# Fitting a nanobody to a DUF2442 domain

This site poses a problem of mixed chemistry. Hydrophobic side chains that favor burial lie among acidic groups and exposed backbone, which need polar partners if they are to give up their water. The target is a DUF2442 domain-containing protein from an unclassified Candidatus Hydrogenedentes bacterium, and the binder is a nanobody. All structures and effects on binding here are computational judgments about a predicted interface, not measurements.

Target sequence: MIRIVEAKAHDDYTVSLVFEDGVQGVVDLSHLKDKGLFHAWSDKTFFLSLQLGGDGALRWGEDIEICPDALYLRVTGKTPEDLFSIPIPETTHA

Starting nanobody: QVQLQESGGGLVQAGGSLRLSCAASGSNFDTNAMGWYRQAPGKQREFVAISYGRRTKDAGSVKGRFTISRDNAKNTVYLQMNSLEPEDTAVYYCNVSEGLLRYWGQGTQVTVSA

Folding the sequences together gives this model.
């Protein structure tokens, strides 16, 4: 639902984020780097290669996509119920 | 790994209805978000509907015509599409979010003829 408009990965396994509603924050992902698909982040160059997808999600390669809504909750401390009160912008044509 | 299987797409005349299904396996989905997106040729993938717990939300472009529902015992999400119009023609993708990760199905084609 919510979209990330800016993202940057850092050497300490944190990611700086800006959401489309102007919310900003940093999330610490270091605790995941050895778990499941996130094991690929053990290569720090790969972690730093973070891409922001056109749908506002974070991507690493073809297999890792992180949900923007999940990151928004972590940055804001809000509950999942709060997400349903946030307006979803209509799809804009470029 | 979560695996998603969509079904129910096809060709339908304008004004008709379709029901899409998406079965999920490989995780417990009682607390996960499940949803539907669509992508028409030459356009970006667009949000259609989401279900999380007892709550649902749909895109304004489909408001009142599409209804998302889920059956947690079957780990399945549904999209009931009514009053279909040619502009609803797209590949429809289901997704599931588990923890931070978001997973996508392969997509099912919906084609609405005038």
């Amino acid at each position: 639902m919510i979209r990330i408009v800016e993202a940057k990965a850092h050497d300490d396994y944190t990611v700086s984020l800006v959401f489309e509603d102007g919310v900003q924050g940093v999330v610490d992902l270091s605790h995941l780097k050895d778990k499941g698909l996130f094991h690929a982040w053990s290569d720090k160059t790969f972690f730093l290669s973070l891409q922001l997808g056109g749908d506002g999600a974070l991507r690493w390669g073809e297999d890792i996509e992180i949900c923007p809504d999940a990151l928004y909750l972590r940055v804001t401390g809000k509950t999942p119920e709060d997400l349903f009160s946030i307006p979803i912008p209509e799809t804009t044509h470029a | 790994q979560v695996q998603l299987q969509e079904s129910g797409g096809g060709l339908v005349q304008a004004g008709g209805s379709l029901r899409l299904s998406c079965a999920a396996s490989g995780s417990n989905f009682d607390t996960n978000a499940m949803g539907w997106y669509r992508q028409a040729p030459g356009k970006q993938r667009e949000f259609v509907a989401i279900s999380y717990g007892r709550r649902t939300k749909d895109a304004g472009s489909v408001k009142g015509r599409f209804t998302i529902s889920r059956d947690n015992a079957k780990n399945t999400v549904y999209l009931q599409m009514n009053s279909l119009e040619p502009e609803d023609t797209a590949v429809y993708y289901c997704n599931v979010s588990e923890g931070l990760l978001r997973y996508w199905g392969q997509g099912t084609q919906v084609t609405v003829s005038a």

Numbering runs sequentially along each chain rather than by an antibody scheme. Each mutant is built from, and compared with, the best design so far, called the template. Edits always refer to the binder.

## The CDR3 and CDR2 contact surfaces

The first mutant combines Lys57Tyr, Leu101Arg, Arg102Leu and Tyr103Thr, and predicted binding is far weaker. In the template, Arg102 forms salt bridges with target Asp55 and Glu65, Leu101 rests on target Phe38, and Lys57 hydrogen-bonds to the backbone of target Ile86. The mutant has no reliable pose. Swapping charged and greasy side chains plausibly mismatches both CDR3 sites, though no single edit can be blamed.

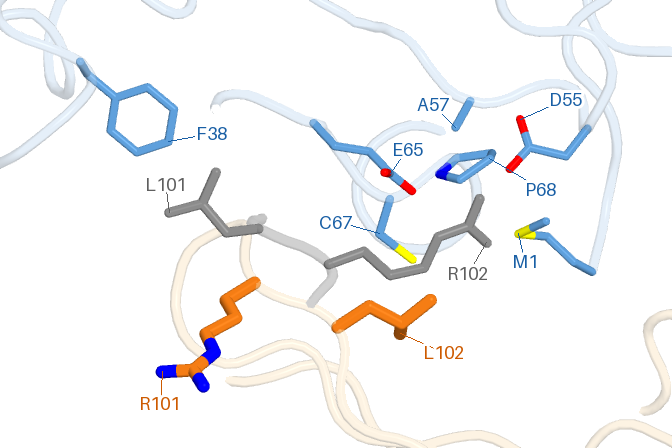
Arg102Leu and Leu101Arg near target Phe38, Asp55 and Glu65, with old side chains gray, new ones orange and target residues blue. In every panel, a dashed line is a polar contact in that particular model; the description keeps to bonds found in a majority of the models.

With Arg102Gly and Tyr103Leu, the predicted effect is strongly negative. No dependable pose emerges. Tyr103 only grazes target Leu37 in the template, so the lost arginine is the likelier cause: glycine offers no charge and loosens the backbone that pairs with target Glu65.

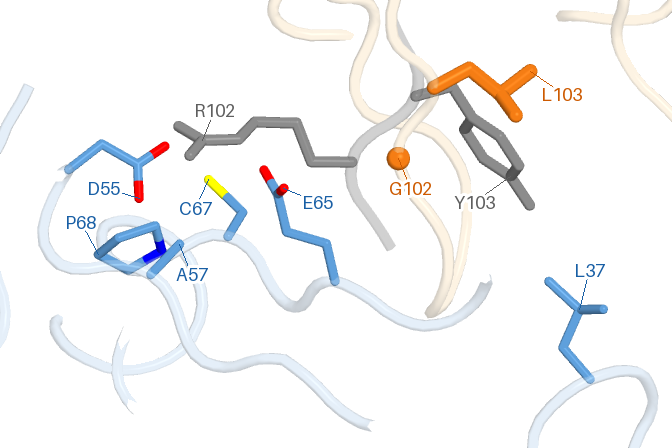
Arg102Gly and Tyr103Leu, overlaid on the template pose, near target Leu37, Asp55 and Glu65.

Tyr52Ser, Lys57Ile, Leu101Phe and Arg102Thr together make predicted binding much weaker. The pose is uncertain, but the edits remove both the arginine's charge and the Tyr52 ring that covers target Pro80 and Phe84, so both loops may suffer.

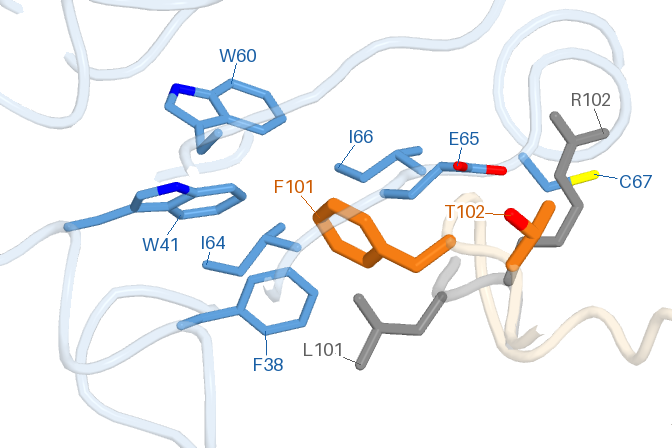
Arg102Thr and Leu101Phe, overlaid on the template pose, near target Phe38, Ile64 and Glu65.

For Ile50Phe, Thr56Ile, Lys57His and Leu100Ser, the predicted effect is large and negative. The complex cannot be placed confidently even with Arg102 intact. In the template, Ile50 and Lys57 both lie against target Met1 and Phe84, while Leu100 meets target Ile66 and Arg74. Reshaping the first pair and shrinking the leucine could each spoil the fit.

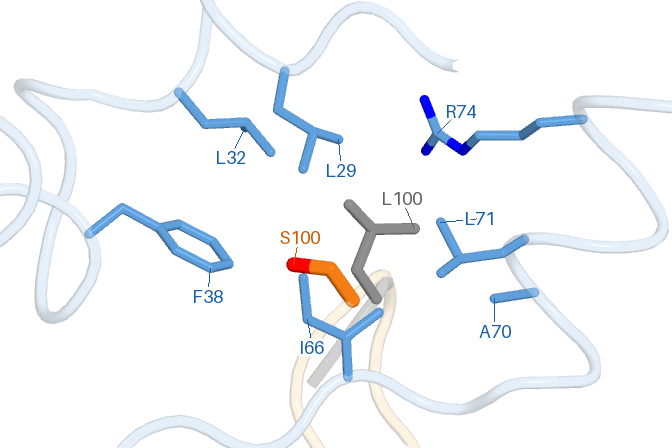
Leu100Ser, overlaid on the template pose, near target Ile66, Leu71 and Arg74.

## The CDR2 tip and the target's strand edge

Arg54Glu with Arg55Leu gives stronger predicted binding. Binder position 54 has no steady contact before or after. Leu55 gives up the arginine's salt bridge to target Glu81, but still packs against Glu81 and Phe84 and adds Pro80. An exposed salt bridge competes with water, so nonpolar coverage may be worth more here. This mutant becomes the template.

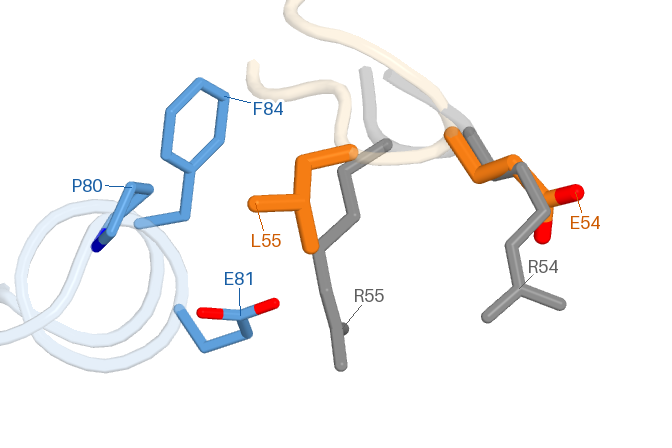
Arg55Leu and Arg54Glu, shown with target Pro80, Glu81 and Phe84.

Predicted binding is far weaker with Leu55His and Arg102Trp. His55 leaves target Pro80 and Glu81, touching Phe84 and Ile86 instead. Trp102 keeps the backbone hydrogen bond to target Glu65 and packs against Ala57, Cys67 and Pro68, but the salt bridges are gone. The added bulk apparently cannot make up for these losses.

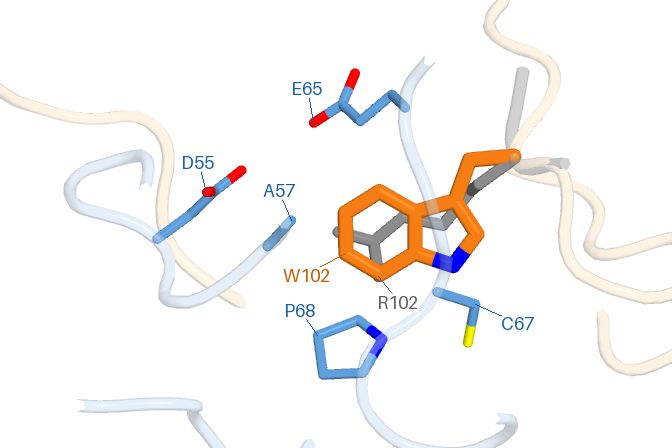
Arg102Trp near target Asp55, Ala57, Glu65 and Pro68.

The set Tyr52Leu, Lys57Thr, Gly99Asp and Arg102His has a strongly negative predicted effect. No trustworthy pose is found. Threonine is probably too short to copy Lys57's hydrogen bonds to the backbone of target Phe84 and Ile86, and histidine, mostly neutral, is a poor substitute for arginine beside acids.

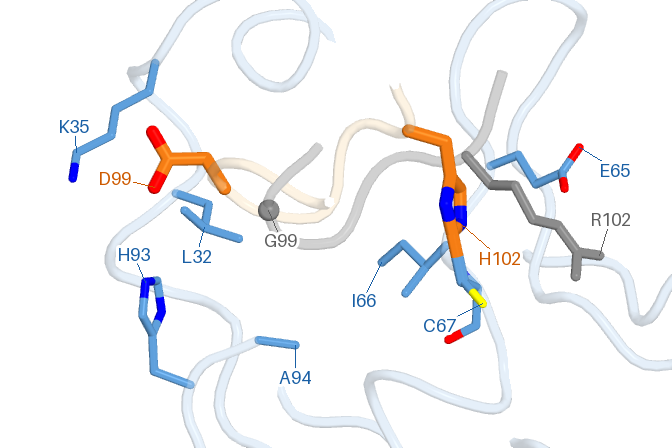
Arg102His and Gly99Asp, shown with target Leu32, Lys35, Glu65 and Cys67.

Pairing Leu100Asn with Arg102His leaves predicted binding much weaker. The pose is unresolved although CDR2 is unchanged. Besides losing the arginine, the mutant puts a polar amide where leucine covered target Ile66, a likely mismatch.

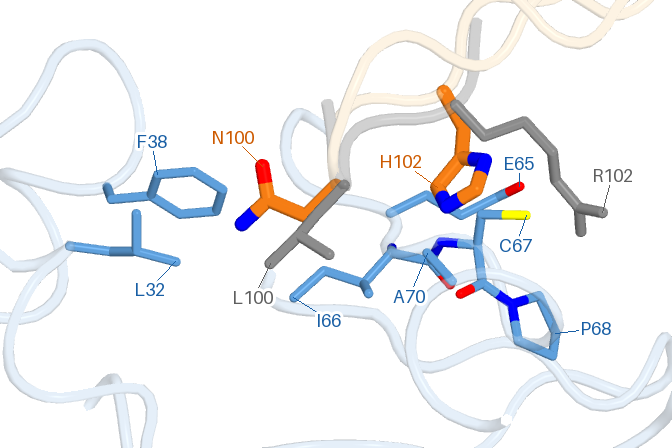
Arg102His and Leu100Asn, overlaid on the template pose, near target Glu65, Ile66 and Cys67.

The predicted effect of Tyr52Asn and Leu100Phe is negative. Phe100 keeps the backbone bond to target Cys67 and reaches beyond Ile66 to Leu32, Ala70, Leu71 and Arg74. Meanwhile, Asn52 retains only target Phe84, and binder Leu55 also loses target Pro80. Uncovering that proline may outweigh the new packing, or the phenylalanine may itself fit poorly.

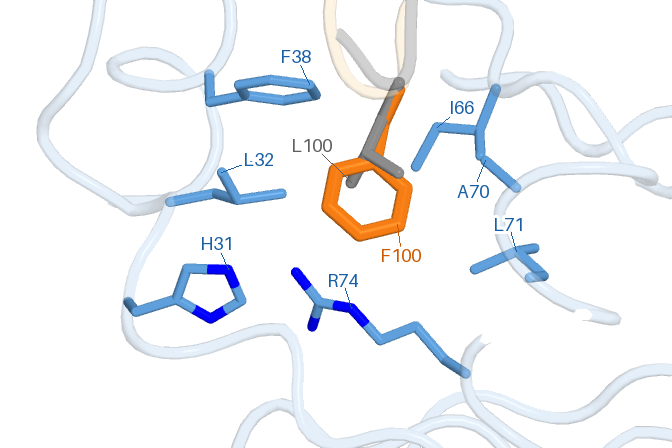
Leu100Phe among target Leu32, Ile66, Ala70, Leu71 and Arg74.

Asp58Tyr and Ser97Val leave predicted binding essentially unchanged. Val97 turns a glancing touch on target Cys67 into packing, while Tyr58 merely brushes target Ile88. These additions seem too small to matter, and the template stays.

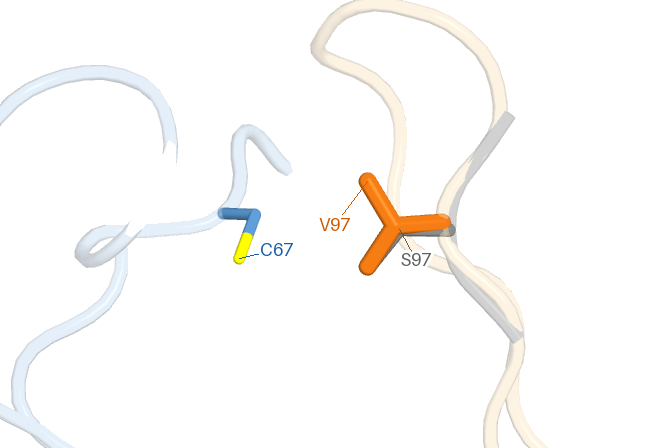
Ser97Val beside target Cys67.

Asp30Ser with the reversion Leu55Arg makes predicted binding weaker. Binder position 30 has no steady contact in either form. Arg55 regains the salt bridge with target Glu81 and loses Pro80, supporting the inference that leucine drove the earlier gain.

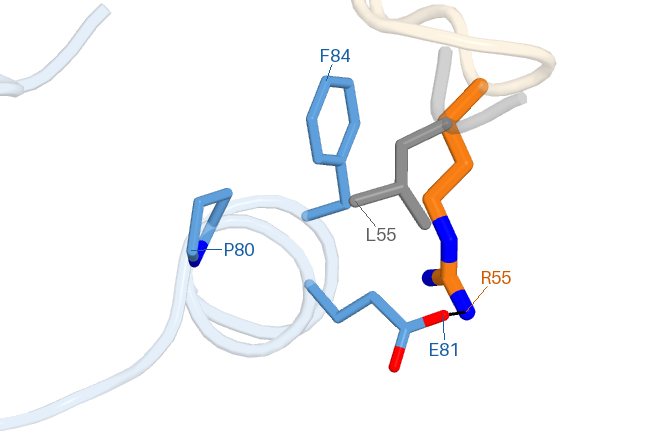
Leu55Arg beside target Pro80, Glu81 and Phe84.

A large negative effect is predicted for Lys57Arg, Gly99Lys, Leu101Tyr and Arg102Pro. There is no reliable pose to inspect. Arg57 preserves charge, but Pro102 has neither a charge nor a backbone NH to offer target Glu65, and Tyr101 may crowd the leucine's place on target Phe38 and Ile64.

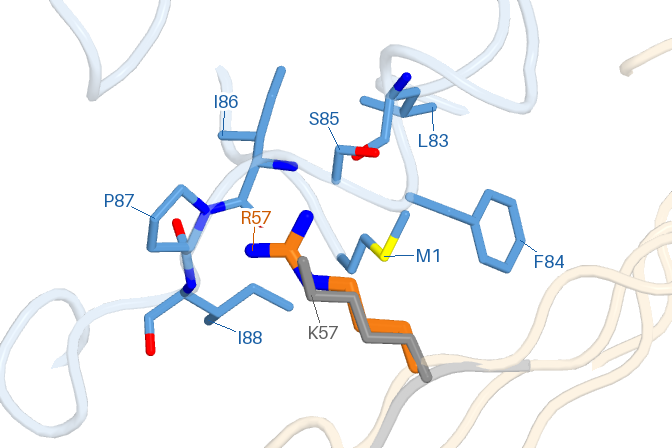
Lys57Arg, overlaid on the template pose, near target Met1, Phe84, Ile86 and Ile88.

With Glu54Thr and Leu55Tyr, predicted binding is weaker. Thr54 stays clear of the target. Tyr55 touches target Glu81 and Phe84 but misses Pro80, and binder Ile50 loses target Met1. Leucine's compact, branched shape seems to suit this spot better than a ring.

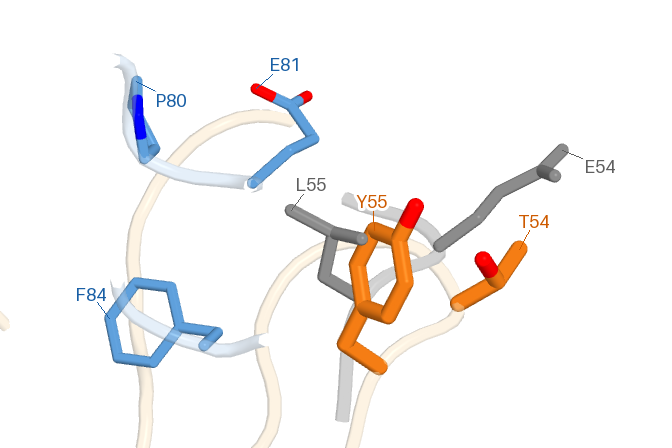
Leu55Tyr and Glu54Thr, shown with target Pro80, Glu81 and Phe84.

Combining Leu55Gln, Leu100Ser, Leu101Val and Arg102Gln has a sharply negative predicted effect. The mutant finds no convincing pose. Each leucine becomes smaller or more polar, and glutamine can hydrogen-bond but cannot replace arginine's charge, so the damage may be spread across both loops.

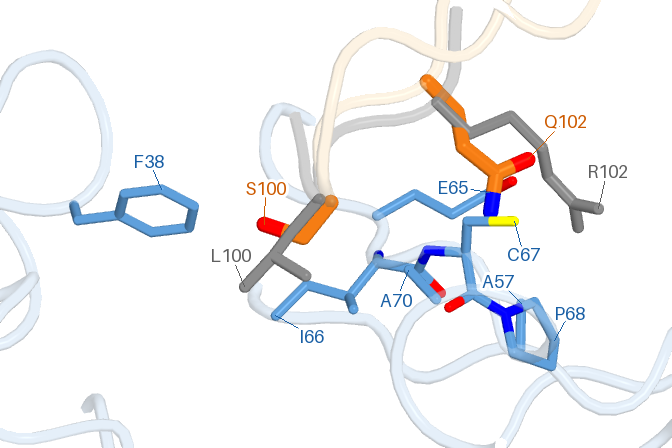
Arg102Gln and Leu100Ser, overlaid on the template pose, near target Glu65, Ile66 and Cys67.

## CDR1 and the neighboring loops

Ala33Phe and Ser97Val make predicted binding far stronger. Ala33 had no steady contact, whereas Phe33 packs against target Asp69, Ala70, Leu73, Leu83 and Phe84. Val97 sits on target Cys67, and binder Leu100 gains target Leu71. Since Ser97Val brought no gain alongside Asp58Tyr, the ring filling a mostly nonpolar space is the likely main cause, though the edits may cooperate. Both enter the template.

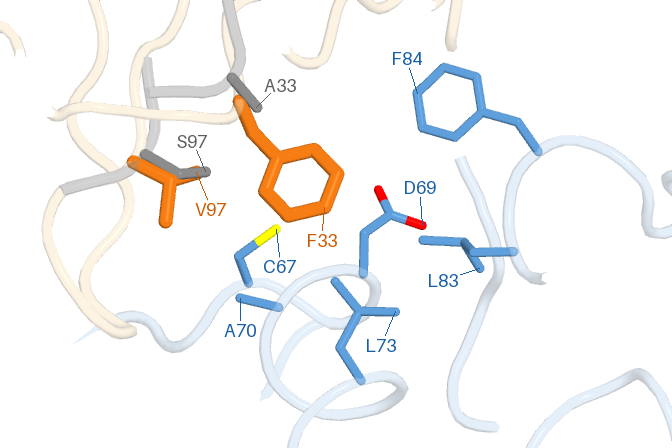
Ala33Phe and Ser97Val among target Cys67, Asp69, Ala70, Leu73, Leu83 and Phe84.

For Leu100Pro and Leu101Phe, predicted binding is much weaker. Pro100 keeps a backbone bond with target Cys67 but loses the packing on Ile66, Ala70, Leu71 and Arg74. Phe101 stays on target Phe38 while trading Ile64 for Leu32 and Ile66, and binder Phe33 loses target Ala70. The larger ring apparently cannot compensate for the vacated leucine site.

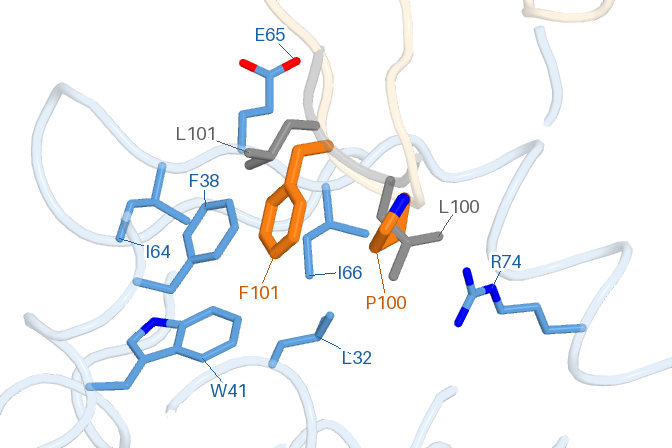
Leu100Pro and Leu101Phe near target Leu32, Phe38, Ile64, Ile66 and Arg74.

Thr31Ile, Met34Val, Asp58Tyr and Glu98Gln have a positive predicted effect. Tyr58 only skims target Ile88, and the other edited positions make no steady contact before or after, so contacts do not explain the gain. Removing negative charge near an acidic target might help, but no edit is isolated. All four are kept.

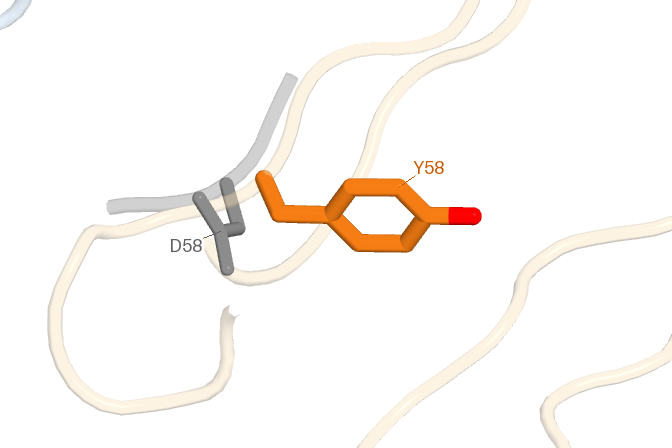
Asp58Tyr, with no target residue close enough to be drawn.

## The whole interface

That mutant is the best design overall, with a confidently modelled interface and far stronger predicted binding than the start. It carries Thr31Ile, Ala33Phe, Met34Val, Arg54Glu, Arg55Leu, Asp58Tyr, Ser97Val and Glu98Gln.

Final nanobody: QVQLQESGGGLVQAGGSLRLSCAASGSNFDINFVGWYRQAPGKQREFVAISYGELTKYAGSVKGRFTISRDNAKNTVYLQMNSLEPEDTAVYYCNVVQGLLRYWGQGTQVTVSA

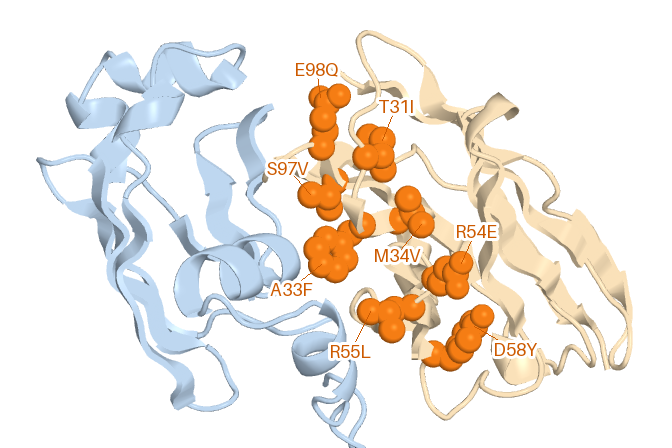
The final complex, with the target pale blue, the binder pale orange and side chains that differ from the start as orange spheres.

The predictions favor a hydrophobic cluster around target Phe84. Binder Phe33 supplies a ring that also reaches target Leu73 and Leu83, Ile50 bridges to target Met1, and Tyr52 and Leu55 cover target Pro80. Beside them, Lys57 offers a long side chain that packs on the target and hydrogen-bonds to its backbone.

In CDR3, they favor leucines at binder positions 100 and 101, against target Ile66 and Phe38 respectively, with backbone pairing to target Glu65 and Cys67. Position 102 appears to need arginine's reach and charge for target Asp55 and Glu65. Every mutant lacking it has far weaker predicted binding, although it is never changed alone.

The predictions argue against removing that charge, putting polar residues or proline at binder position 100, and uncovering target Pro80, even in exchange for a salt bridge. Added bulk looks most useful where it fills unoccupied nonpolar space and leaves the existing anchors in place.